# A Nanobody Against 6-Carboxy-5,6,7,8-tetrahydropterin Synthase

The target is 6-carboxy-5,6,7,8-tetrahydropterin synthase from Planctomycetota, possibly one domain of it.

Target sequence: MRPMYTVCVEARFSATHRVRLPGGELEPLHGHDWRVRAWFSRPELDDFGMVVDFECARAVLEGIARGWHHRNLNEERLFDDVEPTAERVARVVFEMLVSNGLDGVRRVEITEAPGCVAAYER

Starting nanobody, numbered straight along the chain: QVQLVESGGGLVQPGGSLRLSCAASGFNFKFNAFGWFRQDPGKEREFVAALINNGELTAYADSVKGRFTISRDNAKNTLYLQMNNPKPEDTAVYYCARAEPGIYRLDVPDFEYWGQGTQVTVSS

Predicted starting complex, target first:
């Protein structure tokens, strides 16, 4: 297994959502304090000895989080055709990081509640 | 300089189809957020569709779901809006747009760069 350098940046936001549960029932709208972690990995550091610039990566992730803070995720256009499960939130954040030029992201983790973590990785 | 140029507008009959194109230049087309909006005279621009990155995420206004499809061709640096089964209510000037980095709420303020627009007219 090849050694890798890995770094993580984190942001948080409060938002409501509702999803369809196993068995088909739709839960009531409810809120969480969401934690988002984005993981970047490289086998070799760049010319500055970094995987990614922490300040830049954190600023982008915090911008995404601020956009959803105090909102209902079910009303966001990127979730209008799908219910915003933690898994889907993780994927959306991953793709938003990529679209902001952070295509070195390898994993996004979403903590929906203590001990409840979903992830999307590539 | 970022530039977006729409083409392909025109007259189409209800139930027909039309494909709009948006030629993009002046930036790396590879990873971006793009949208299509439309506008009637005297009204605000209305969201139609959005595409994130290579199409990994898309979103559509309720009024066009199942009828319109947003897509891209990286070899041509071109964004498309396929308009199937158009209705008279779809008559408008259509604009393509590119979002600023940051948040993707897909509302007009999120988009910094806009094309000049192309007219679509749906008639009987």
């Amino acid at each position: 297994m090849r050694p890798m350098y890995t770094v993580c940046v984190e942001a948080r936001f409060s938002a409501t959502h509702r999803v369809r549960l196993p068995g088909g029932e739709l839960e009531p709208l409810h809120g969480h304090d969401w934690r988002v972690r984005a993981w970047f990995s490289r086998p070799e550091l760049d010319d500055f000895g970094m995987v990614v610039d922490f300040e830049c990566a954190r600023a982008v992730l915090e911008g995404i989080a601020r956009g959803w803070h105090h909102r209902n995720l079910n009303e966001e256009r990127l979730f209008d055709d799908v219910e915003p499960t933690a898994e889907r939130v993780a994927r959306v954040v991953f793709e938003m990081l990529v679209s902001n030029g952070l295509d070195g992201v390898r994993r996004v983790e979403i903590t929906e509640a203590p001990g409840c973590v979903a992830a999307y990785e590539r | 300089q970022v530039q977006l140029v729409e083409s392909g507008g025109g007259l189409v009959q209800p139930g027909g189809s039309l494909r709009l194109s948006c030629a993009a230049s002046g930036f790396n087309f590879k990873f971006n957020a793009f949208g299509w909006f439309r506008q009637d005279p005297g009204k605000e621009r209305e969201f139609v569709a959005a595409l994130i990155n290579n199409g990994e995420l898309t979103a559509y206004a309720d009024s066009v779901k199942g009828r319109f499809t947003i897509s891209r061709d990286n070899a041509k640096n071109t964004l498309y809006l396929q308009m199937n089964n158009p209705k008279p209510e779809d008559t408008a000037v259509y604009y393509c747009a590119r979002a600023e980095p940051g948040i993707y709420r897909l509302d007009v303020p999120d988009f910094e760069y806009w094309g000049q627009g192309t007219q679509v007219t749906v008639s009987s």

Both the complexes and the binding outcomes described here were computed from models of target and binder together; none was measured.

## The second loop and the tip of the third

The first mutant carried Ala59Ile in the second binding loop (CDR2) and Arg105Gly in the third (CDR3). It was predicted to bind far more weakly than the incumbent, here the starting nanobody. In the incumbent, the binder's Ala59 lay against target Arg77, while its Arg105 formed a salt bridge with target Glu76 and packed on Gly67 and Arg71. The mutant's model gave no trustworthy placement for either new residue. Glycine has no charge to offer Glu76, which probably contributed. The starting nanobody remained the incumbent.

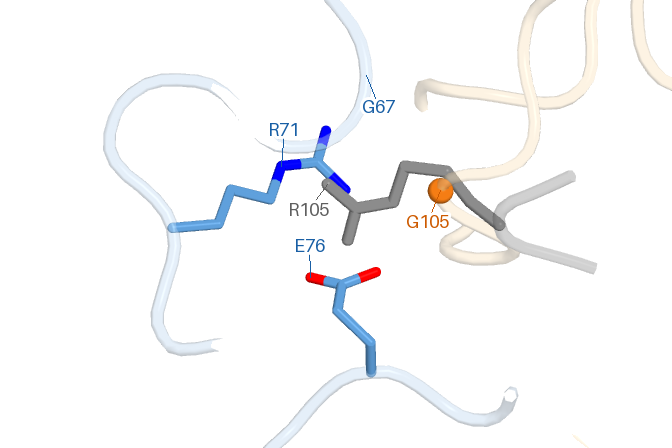
Arg105Gly in the binder, old side chain gray and new one orange, near target Gly67, Arg71 and Glu76 in blue. Only one of the repeated predictions is pictured each time, with dashes for its possible hydrogen bonds; the text counts only contacts that most of the models share.

The next mutant combined Leu57Asn in CDR2 with Tyr104Ala in CDR3. Against the synthase it was a far worse predicted binder than the incumbent. The binder's Leu57 had packed on target Leu78, Val92 and Glu95; its Tyr104 had packed on Met96, Ser99 and Asn100 and hydrogen-bonded to the last two. No reliable pose emerged for the replacements. Polar asparagine probably suits Leu78 and Val92 less well than leucine did, but the share owed to Tyr104Ala cannot be separated. Neither change was kept.

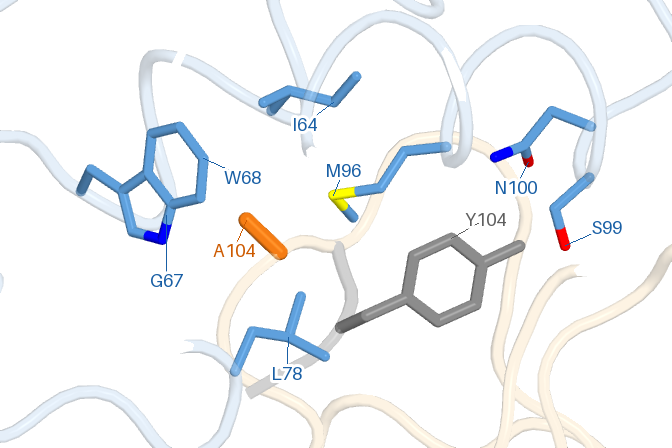
Tyr104Ala in the binder, close to target Ile64, Trp68, Met96, Ser99 and Asn100.

## The polar patch around Glu95 and Ser99

Three changes came next: Asn53Gly and Glu56Thr in CDR2, and Arg105Asn in CDR3. With them in the binder, computed affinity for the target fell sharply. The side chain of the binder's Asn53 had hydrogen-bonded to target Glu95 and to the backbone of Glu95 and Ser99; Gly53 kept only a bond from its own backbone to Ser99. Glu56 had used its backbone to bond Arg91, whereas Thr56 reached Arg91 with its side chain. Asn105 made only glancing contact where Arg105 had bridged to Glu76. The loss of that charge pairing is a likely factor, though three changes were made at once. The incumbent stood.

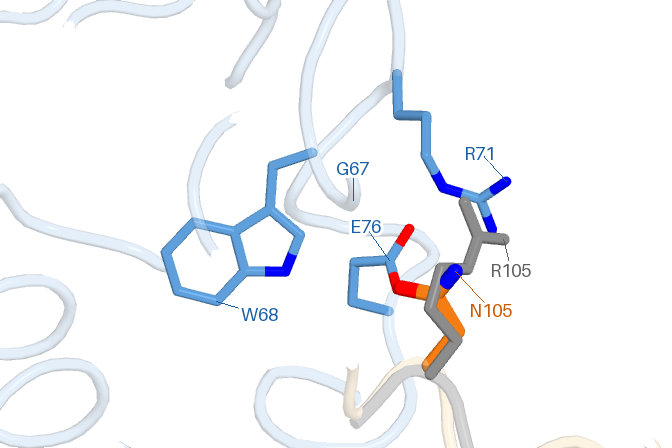
Arg105Asn in the binder, beside target Gly67, Trp68, Arg71 and Glu76.

Another mutant joined Asn32Trp in the first loop (CDR1) to Glu56Gly and Tyr104Leu. It was predicted to bind far more weakly than the incumbent. The binder's Asn32 had only grazed target Ser99. Glu56 had packed on Glu95, despite the like charges, and bonded Arg91 through its backbone; Tyr104 had held Ser99 and Asn100. The model did not settle on a dependable position for any of the three new residues, so the contacts cannot say which change did the damage. All three were dropped.

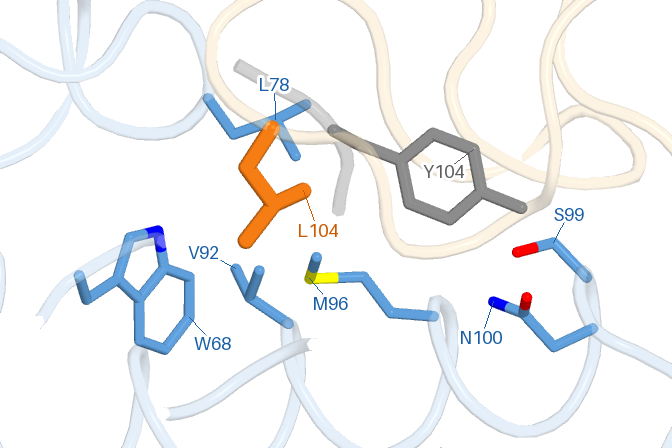
Tyr104Leu, laid onto the earlier design's pose, near target Leu78, Met96, Ser99 and Asn100.

Asn32Tyr, Asn53Gly and Glu56Ser were then made together. Against the synthase, this mutant was a worse predicted binder than the incumbent, by a plain rather than a large margin. The binder's Tyr32 still merely grazed target Ser99. Gly53 again kept a backbone bond to Ser99 but lost the side-chain bonds around Glu95, and Ser56 hydrogen-bonded to Arg91 through its side chain. The binder's Ile52 gained packing on Leu78 and Met96, while Phe31 exchanged Val98 for target Gly101. A plausible reason is that glycine lacks the polar side chain this patch had engaged. The incumbent was unchanged.

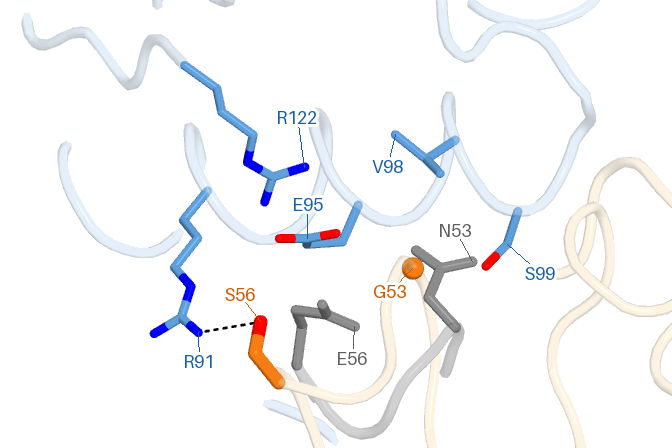
Asn53Gly and Glu56Ser in the binder, facing target Arg91, Glu95, Val98 and Ser99.

## The middle of the third loop

The following mutant changed three CDR3 residues: Gly102Arg, Tyr104Asn and Asp107Trp. With these in place, modelled affinity for the target fell sharply. In the incumbent, the backbone of the binder's Gly102 bonded target Asn100, Tyr104 bonded Ser99 and Asn100, and Asp107 formed a salt bridge with Arg77. The new residues had no placement worth reading. Tryptophan cannot supply the negative charge that had paired with Arg77, a probable part of the loss. Nothing was carried forward.

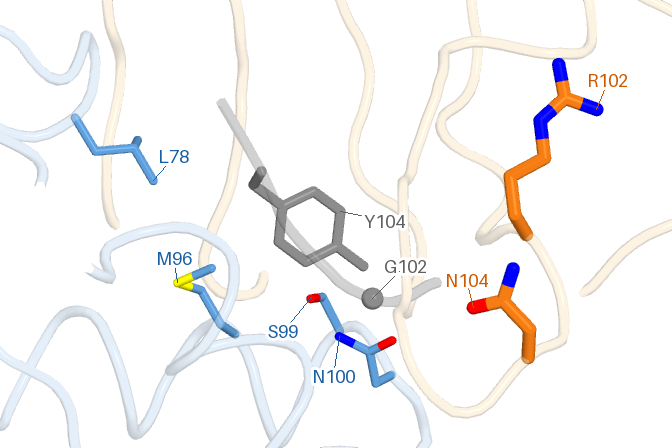
Tyr104Asn and Gly102Arg, laid onto the earlier design's pose, near target Met96, Ser99 and Asn100.

Next came Leu57Val, Pro101Gly and Tyr104Trp. This mutant was predicted to bind more weakly than the incumbent. The binder's Val57 still packed on target Val92 and Glu95 but no longer on Leu78. Gly101 stayed at the fringe, brushing Ser99 and Asn100. Trp104 turned to Gly63, Ile64 and Met96, giving up the tyrosine's hydrogen bonds, and the binder's Asn53 lost its bond to the Ser99 backbone. The shorter valine may have left too little nonpolar contact, although the other two changes could have contributed. The incumbent held its place.

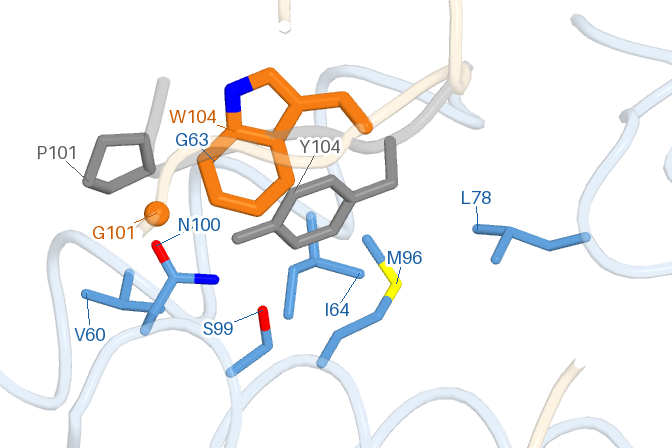
Tyr104Trp and Pro101Gly in the binder, near target Gly63, Ile64, Met96, Ser99 and Asn100.

Asn32Arg, Pro101Thr and Tyr104Ala were combined in another mutant. Against the synthase, it was a better predicted binder than the incumbent. The binder's Arg32 still only skimmed target Ser99, but Thr101 now packed on Asn100. Ala104 gave up the tyrosine's contacts with Met96, Ser99 and Asn100 and settled against Ile64 and Trp68; Phe31 lost its contact with Asp103. Small, nonpolar alanine may suit that nonpolar surface, but the gain belongs to the three changes jointly. All three were carried forward, and this mutant became the incumbent.

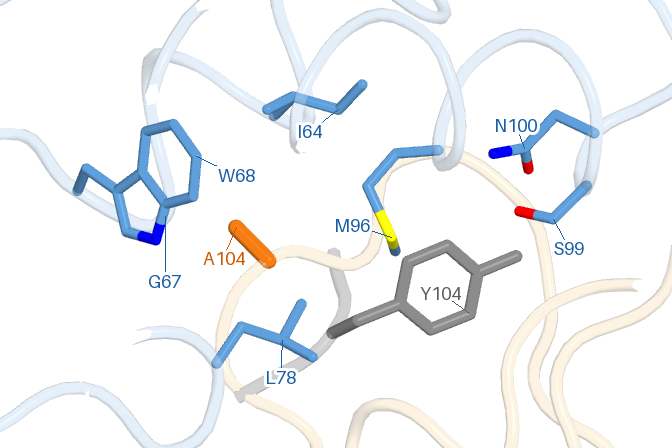
Tyr104Ala in the binder, near target Ile64, Trp68, Met96, Ser99 and Asn100.

## Between Glu95 and Arg77

On this new background, Asn53Tyr, Glu56Asp and Asp107Ser were introduced. Computed affinity for the target fell sharply. The binder's Tyr53 kept packing on target Val98 and a backbone bond to Ser99, but the asparagine's side-chain hydrogen bonds were gone. Asp56 gained a salt bridge with Arg122 while losing the backbone bond to Arg91, and it remained close to like-charged Glu95. Ser107 only brushed Arg77. Losing the negative charge opposite Arg77 probably hurt, and the new bridge to Arg122 did not compensate for the combined losses. The incumbent was retained.

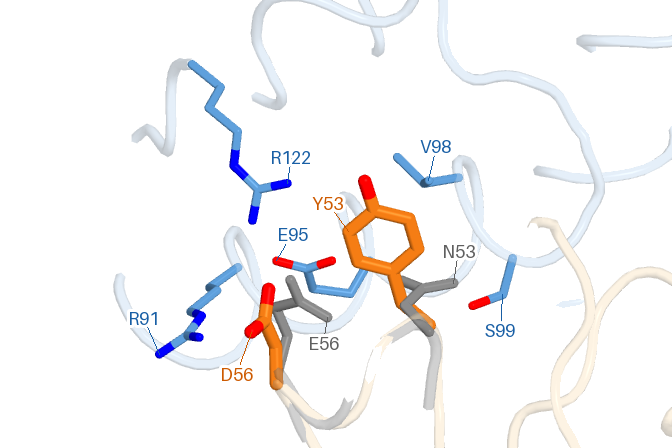
Asn53Tyr and Glu56Asp in the binder, near target Arg91, Glu95, Ser99 and Arg122.

Two CDR3 changes followed, Glu100Gln and Ile103Val. The resulting mutant was predicted to bind more strongly than the incumbent. Little changed at these positions: the binder's Glu100 had only grazed target Asn100, and Gln100 made no lasting contact, while Val103 lightly touched Ile64 and Met96. Elsewhere, the binder's Ile52 gained packing on Leu78, and Arg105 packed less on Glu76 while keeping its salt bridge. These contacts do not clearly explain the improvement, nor do they divide it between the two changes. Both were carried forward in a new incumbent.

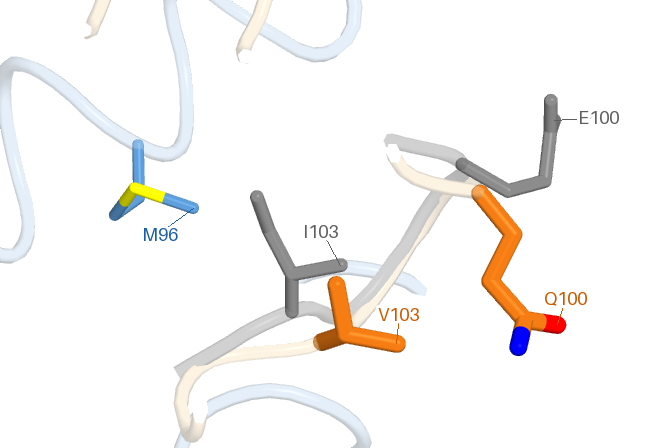
Ile103Val and Glu100Gln in the binder, beside target Met96.

## Arg105 and its surroundings

Thr101Arg, Ala104Thr and Arg105Tyr were tried together. Against the synthase, this mutant was a far worse predicted binder than the incumbent. The binder's Arg101 made side-chain hydrogen bonds to the backbone of target Ser99 and Asn100. Thr104 kept Ile64 but exchanged Trp68 for Met96. Tyr105 bonded the Gly67 backbone and packed there, yet lost both Arg71 and the salt bridge with Glu76. That missing bridge is the likeliest weakness, even with new hydrogen bonds nearby. The incumbent survived intact.

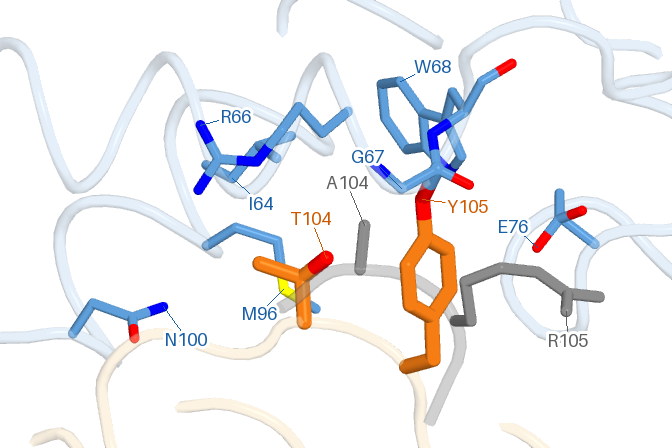
Arg105Tyr and Ala104Thr in the binder, near target Ile64, Gly67, Trp68, Glu76 and Met96.

Leu57Arg and Arg105Asn made up the next mutant. With both in the binder, predicted affinity for the target fell sharply. The incumbent's Leu57 packed on target Val92 and Glu95, and its Arg105 bridged to Glu76. Neither replacement could be placed with confidence. Asparagine carries no charge to pair with Glu76, a probable cost, but the effect of Leu57Arg remains unseparated. Both were set aside.

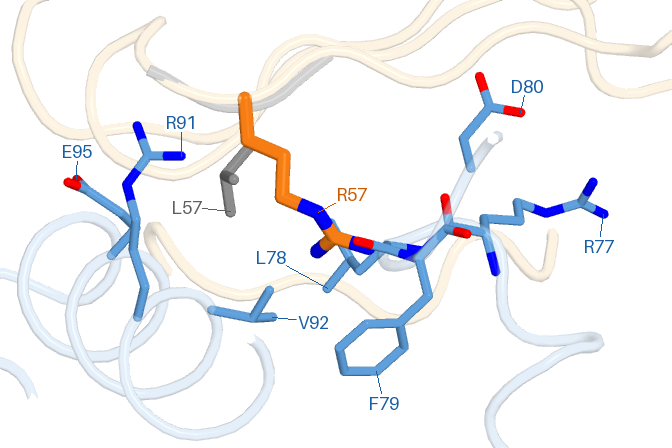
Leu57Arg, laid onto the earlier design's pose, near target Leu78, Arg91, Val92 and Glu95.

## The rim from Arg77 to Asp80

A further mutant held Glu56Gln, Leu106Ile and Asp107Ser. It was predicted to bind far more weakly than the incumbent. The binder's Gln56 kept the backbone bond to target Arg91 and the packing on Glu95, without the like charge. Ile106 kept its backbone bond to Arg77 and packing on Leu78, and added packing on Arg77. Ser107, however, made no steady contact where Asp107 had bridged to Arg77. Since the other two sites kept their main contacts, losing that bridge is the likeliest cause. The incumbent remained.

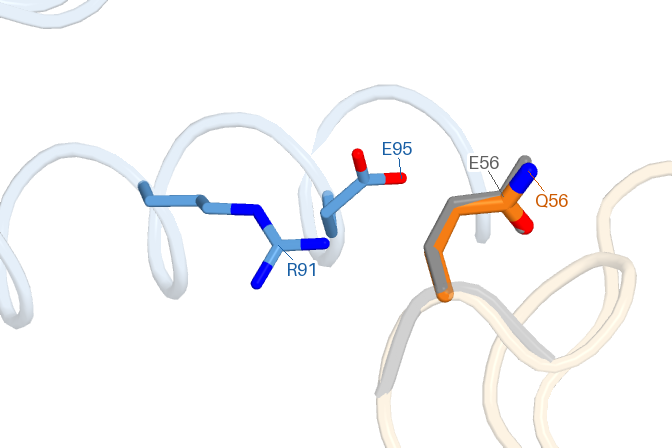
Glu56Gln in the binder, facing target Arg91 and Glu95.

Gly102Leu, Val103Gln and Arg105Lys came next. Against the synthase, the mutant was a far worse predicted binder than the incumbent. The binder's Leu102 kept the backbone bond to target Asn100 and gained Met96; Gln103 packed on Gly63. Lys105 was left near like-charged Arg71, with no salt bridge to Glu76. Its positive charge alone evidently did not preserve the arginine's contacts, a probable reason for the fall. No change was adopted.

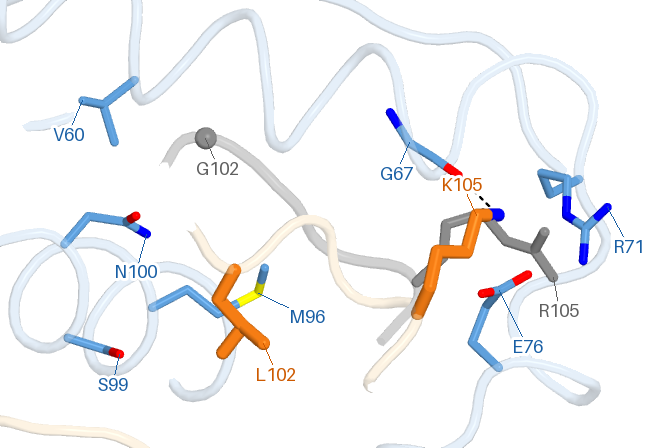
Arg105Lys and Gly102Leu in the binder, near target Gly67, Arg71, Glu76, Met96 and Asn100.

Thr58Tyr was then paired with Arg105Tyr. Computed affinity for the target fell sharply. The binder's Thr58 had brushed target Asp80; Tyr58 brushed Leu78 instead. Tyr105 packed on Gly67 and Glu76 but could not replace the salt bridge. Gly102 gained a backbone-to-backbone bond with Ile64, which did not rescue the mutant. An uncharged ring is probably a poor substitute for arginine beside Glu76. The incumbent was kept.

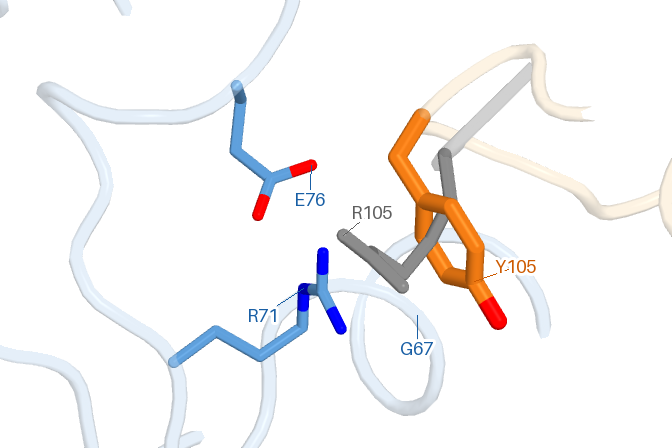
Arg105Tyr in the binder, near target Gly67, Arg71 and Glu76.

Thr58Lys and Ala104Leu formed another pair. This mutant was predicted to bind far more weakly than the incumbent. The binder's Lys58 found no steady partner on the target, and Leu104 packed on Met96 rather than on Ile64 and Trp68. Leu57 and Leu106 gained packing on Leu78 and Arg77, respectively, without offsetting the loss. The larger leucine probably could not sit where alanine had. Neither change was accepted.

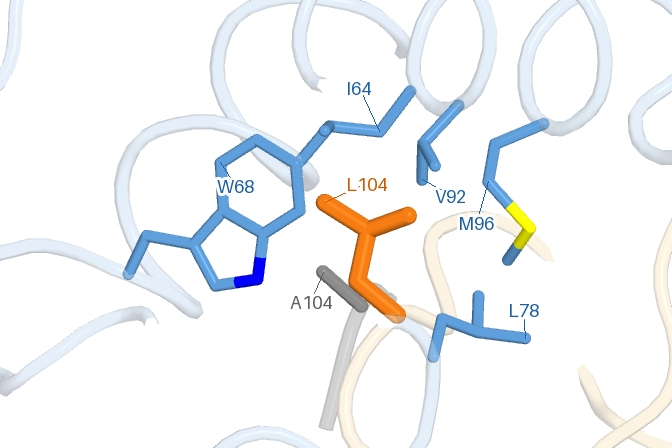
Ala104Leu in the binder, near target Ile64, Trp68, Leu78 and Met96.

## The finished interface

The overall best was therefore the mutant that added Glu100Gln and Ile103Val to Asn32Arg, Pro101Thr and Tyr104Ala. It was predicted to bind far better than the starting nanobody, and its modelled interface was confident.

Final nanobody: QVQLVESGGGLVQPGGSLRLSCAASGFNFKFRAFGWFRQDPGKEREFVAALINNGELTAYADSVKGRFTISRDNAKNTLYLQMNNPKPEDTAVYYCARAQTGVARLDVPDFEYWGQGTQVTVSS

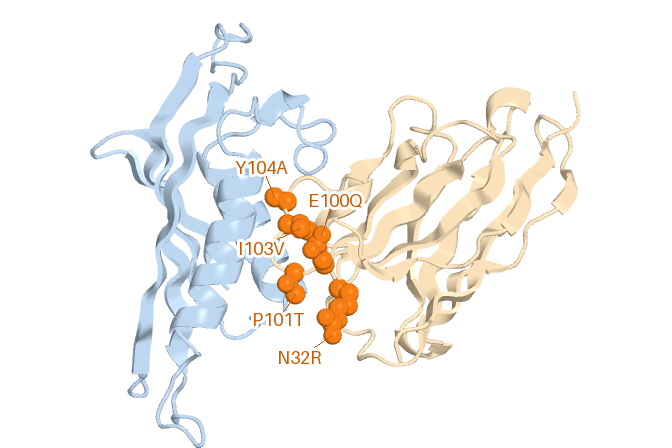
The whole final complex, target pale blue and binder pale orange, with the side chains that differ from the start shown as orange spheres.

## What this target wants from a binder

The predictions favor complementary charge at the edges of the site. The binder's Arg105 should stay arginine, facing target Glu76: glycine, asparagine, tyrosine and lysine all accompanied large predicted losses, though always alongside other changes. Asp107 should keep its negative charge for Arg77; serine and tryptophan both appeared in much weaker mutants. The binder's Lys65, bridging to Asp80 and Asp81, was never varied, but its charge suits them.

In CDR2, the models favor a polar side chain at Asn53, able to hydrogen-bond around Glu95 and Ser99, and a leucine at position 57 against Val92 and Glu95. Glu56 is best left alone, although no mutant tested it by itself.

At position 104, small, nonpolar alanine is favored against Ile64 and Trp68, but only in the right company: it also appeared in a losing pair with Leu57Asn. Leucine, threonine, asparagine and tryptophan fared worse there, all in combinations. Arg32, Gln100, Thr101 and Val103 belong to the best design, yet their separate contributions are unknown. Above all, the predictions advise against trading an established salt bridge for a few new contacts.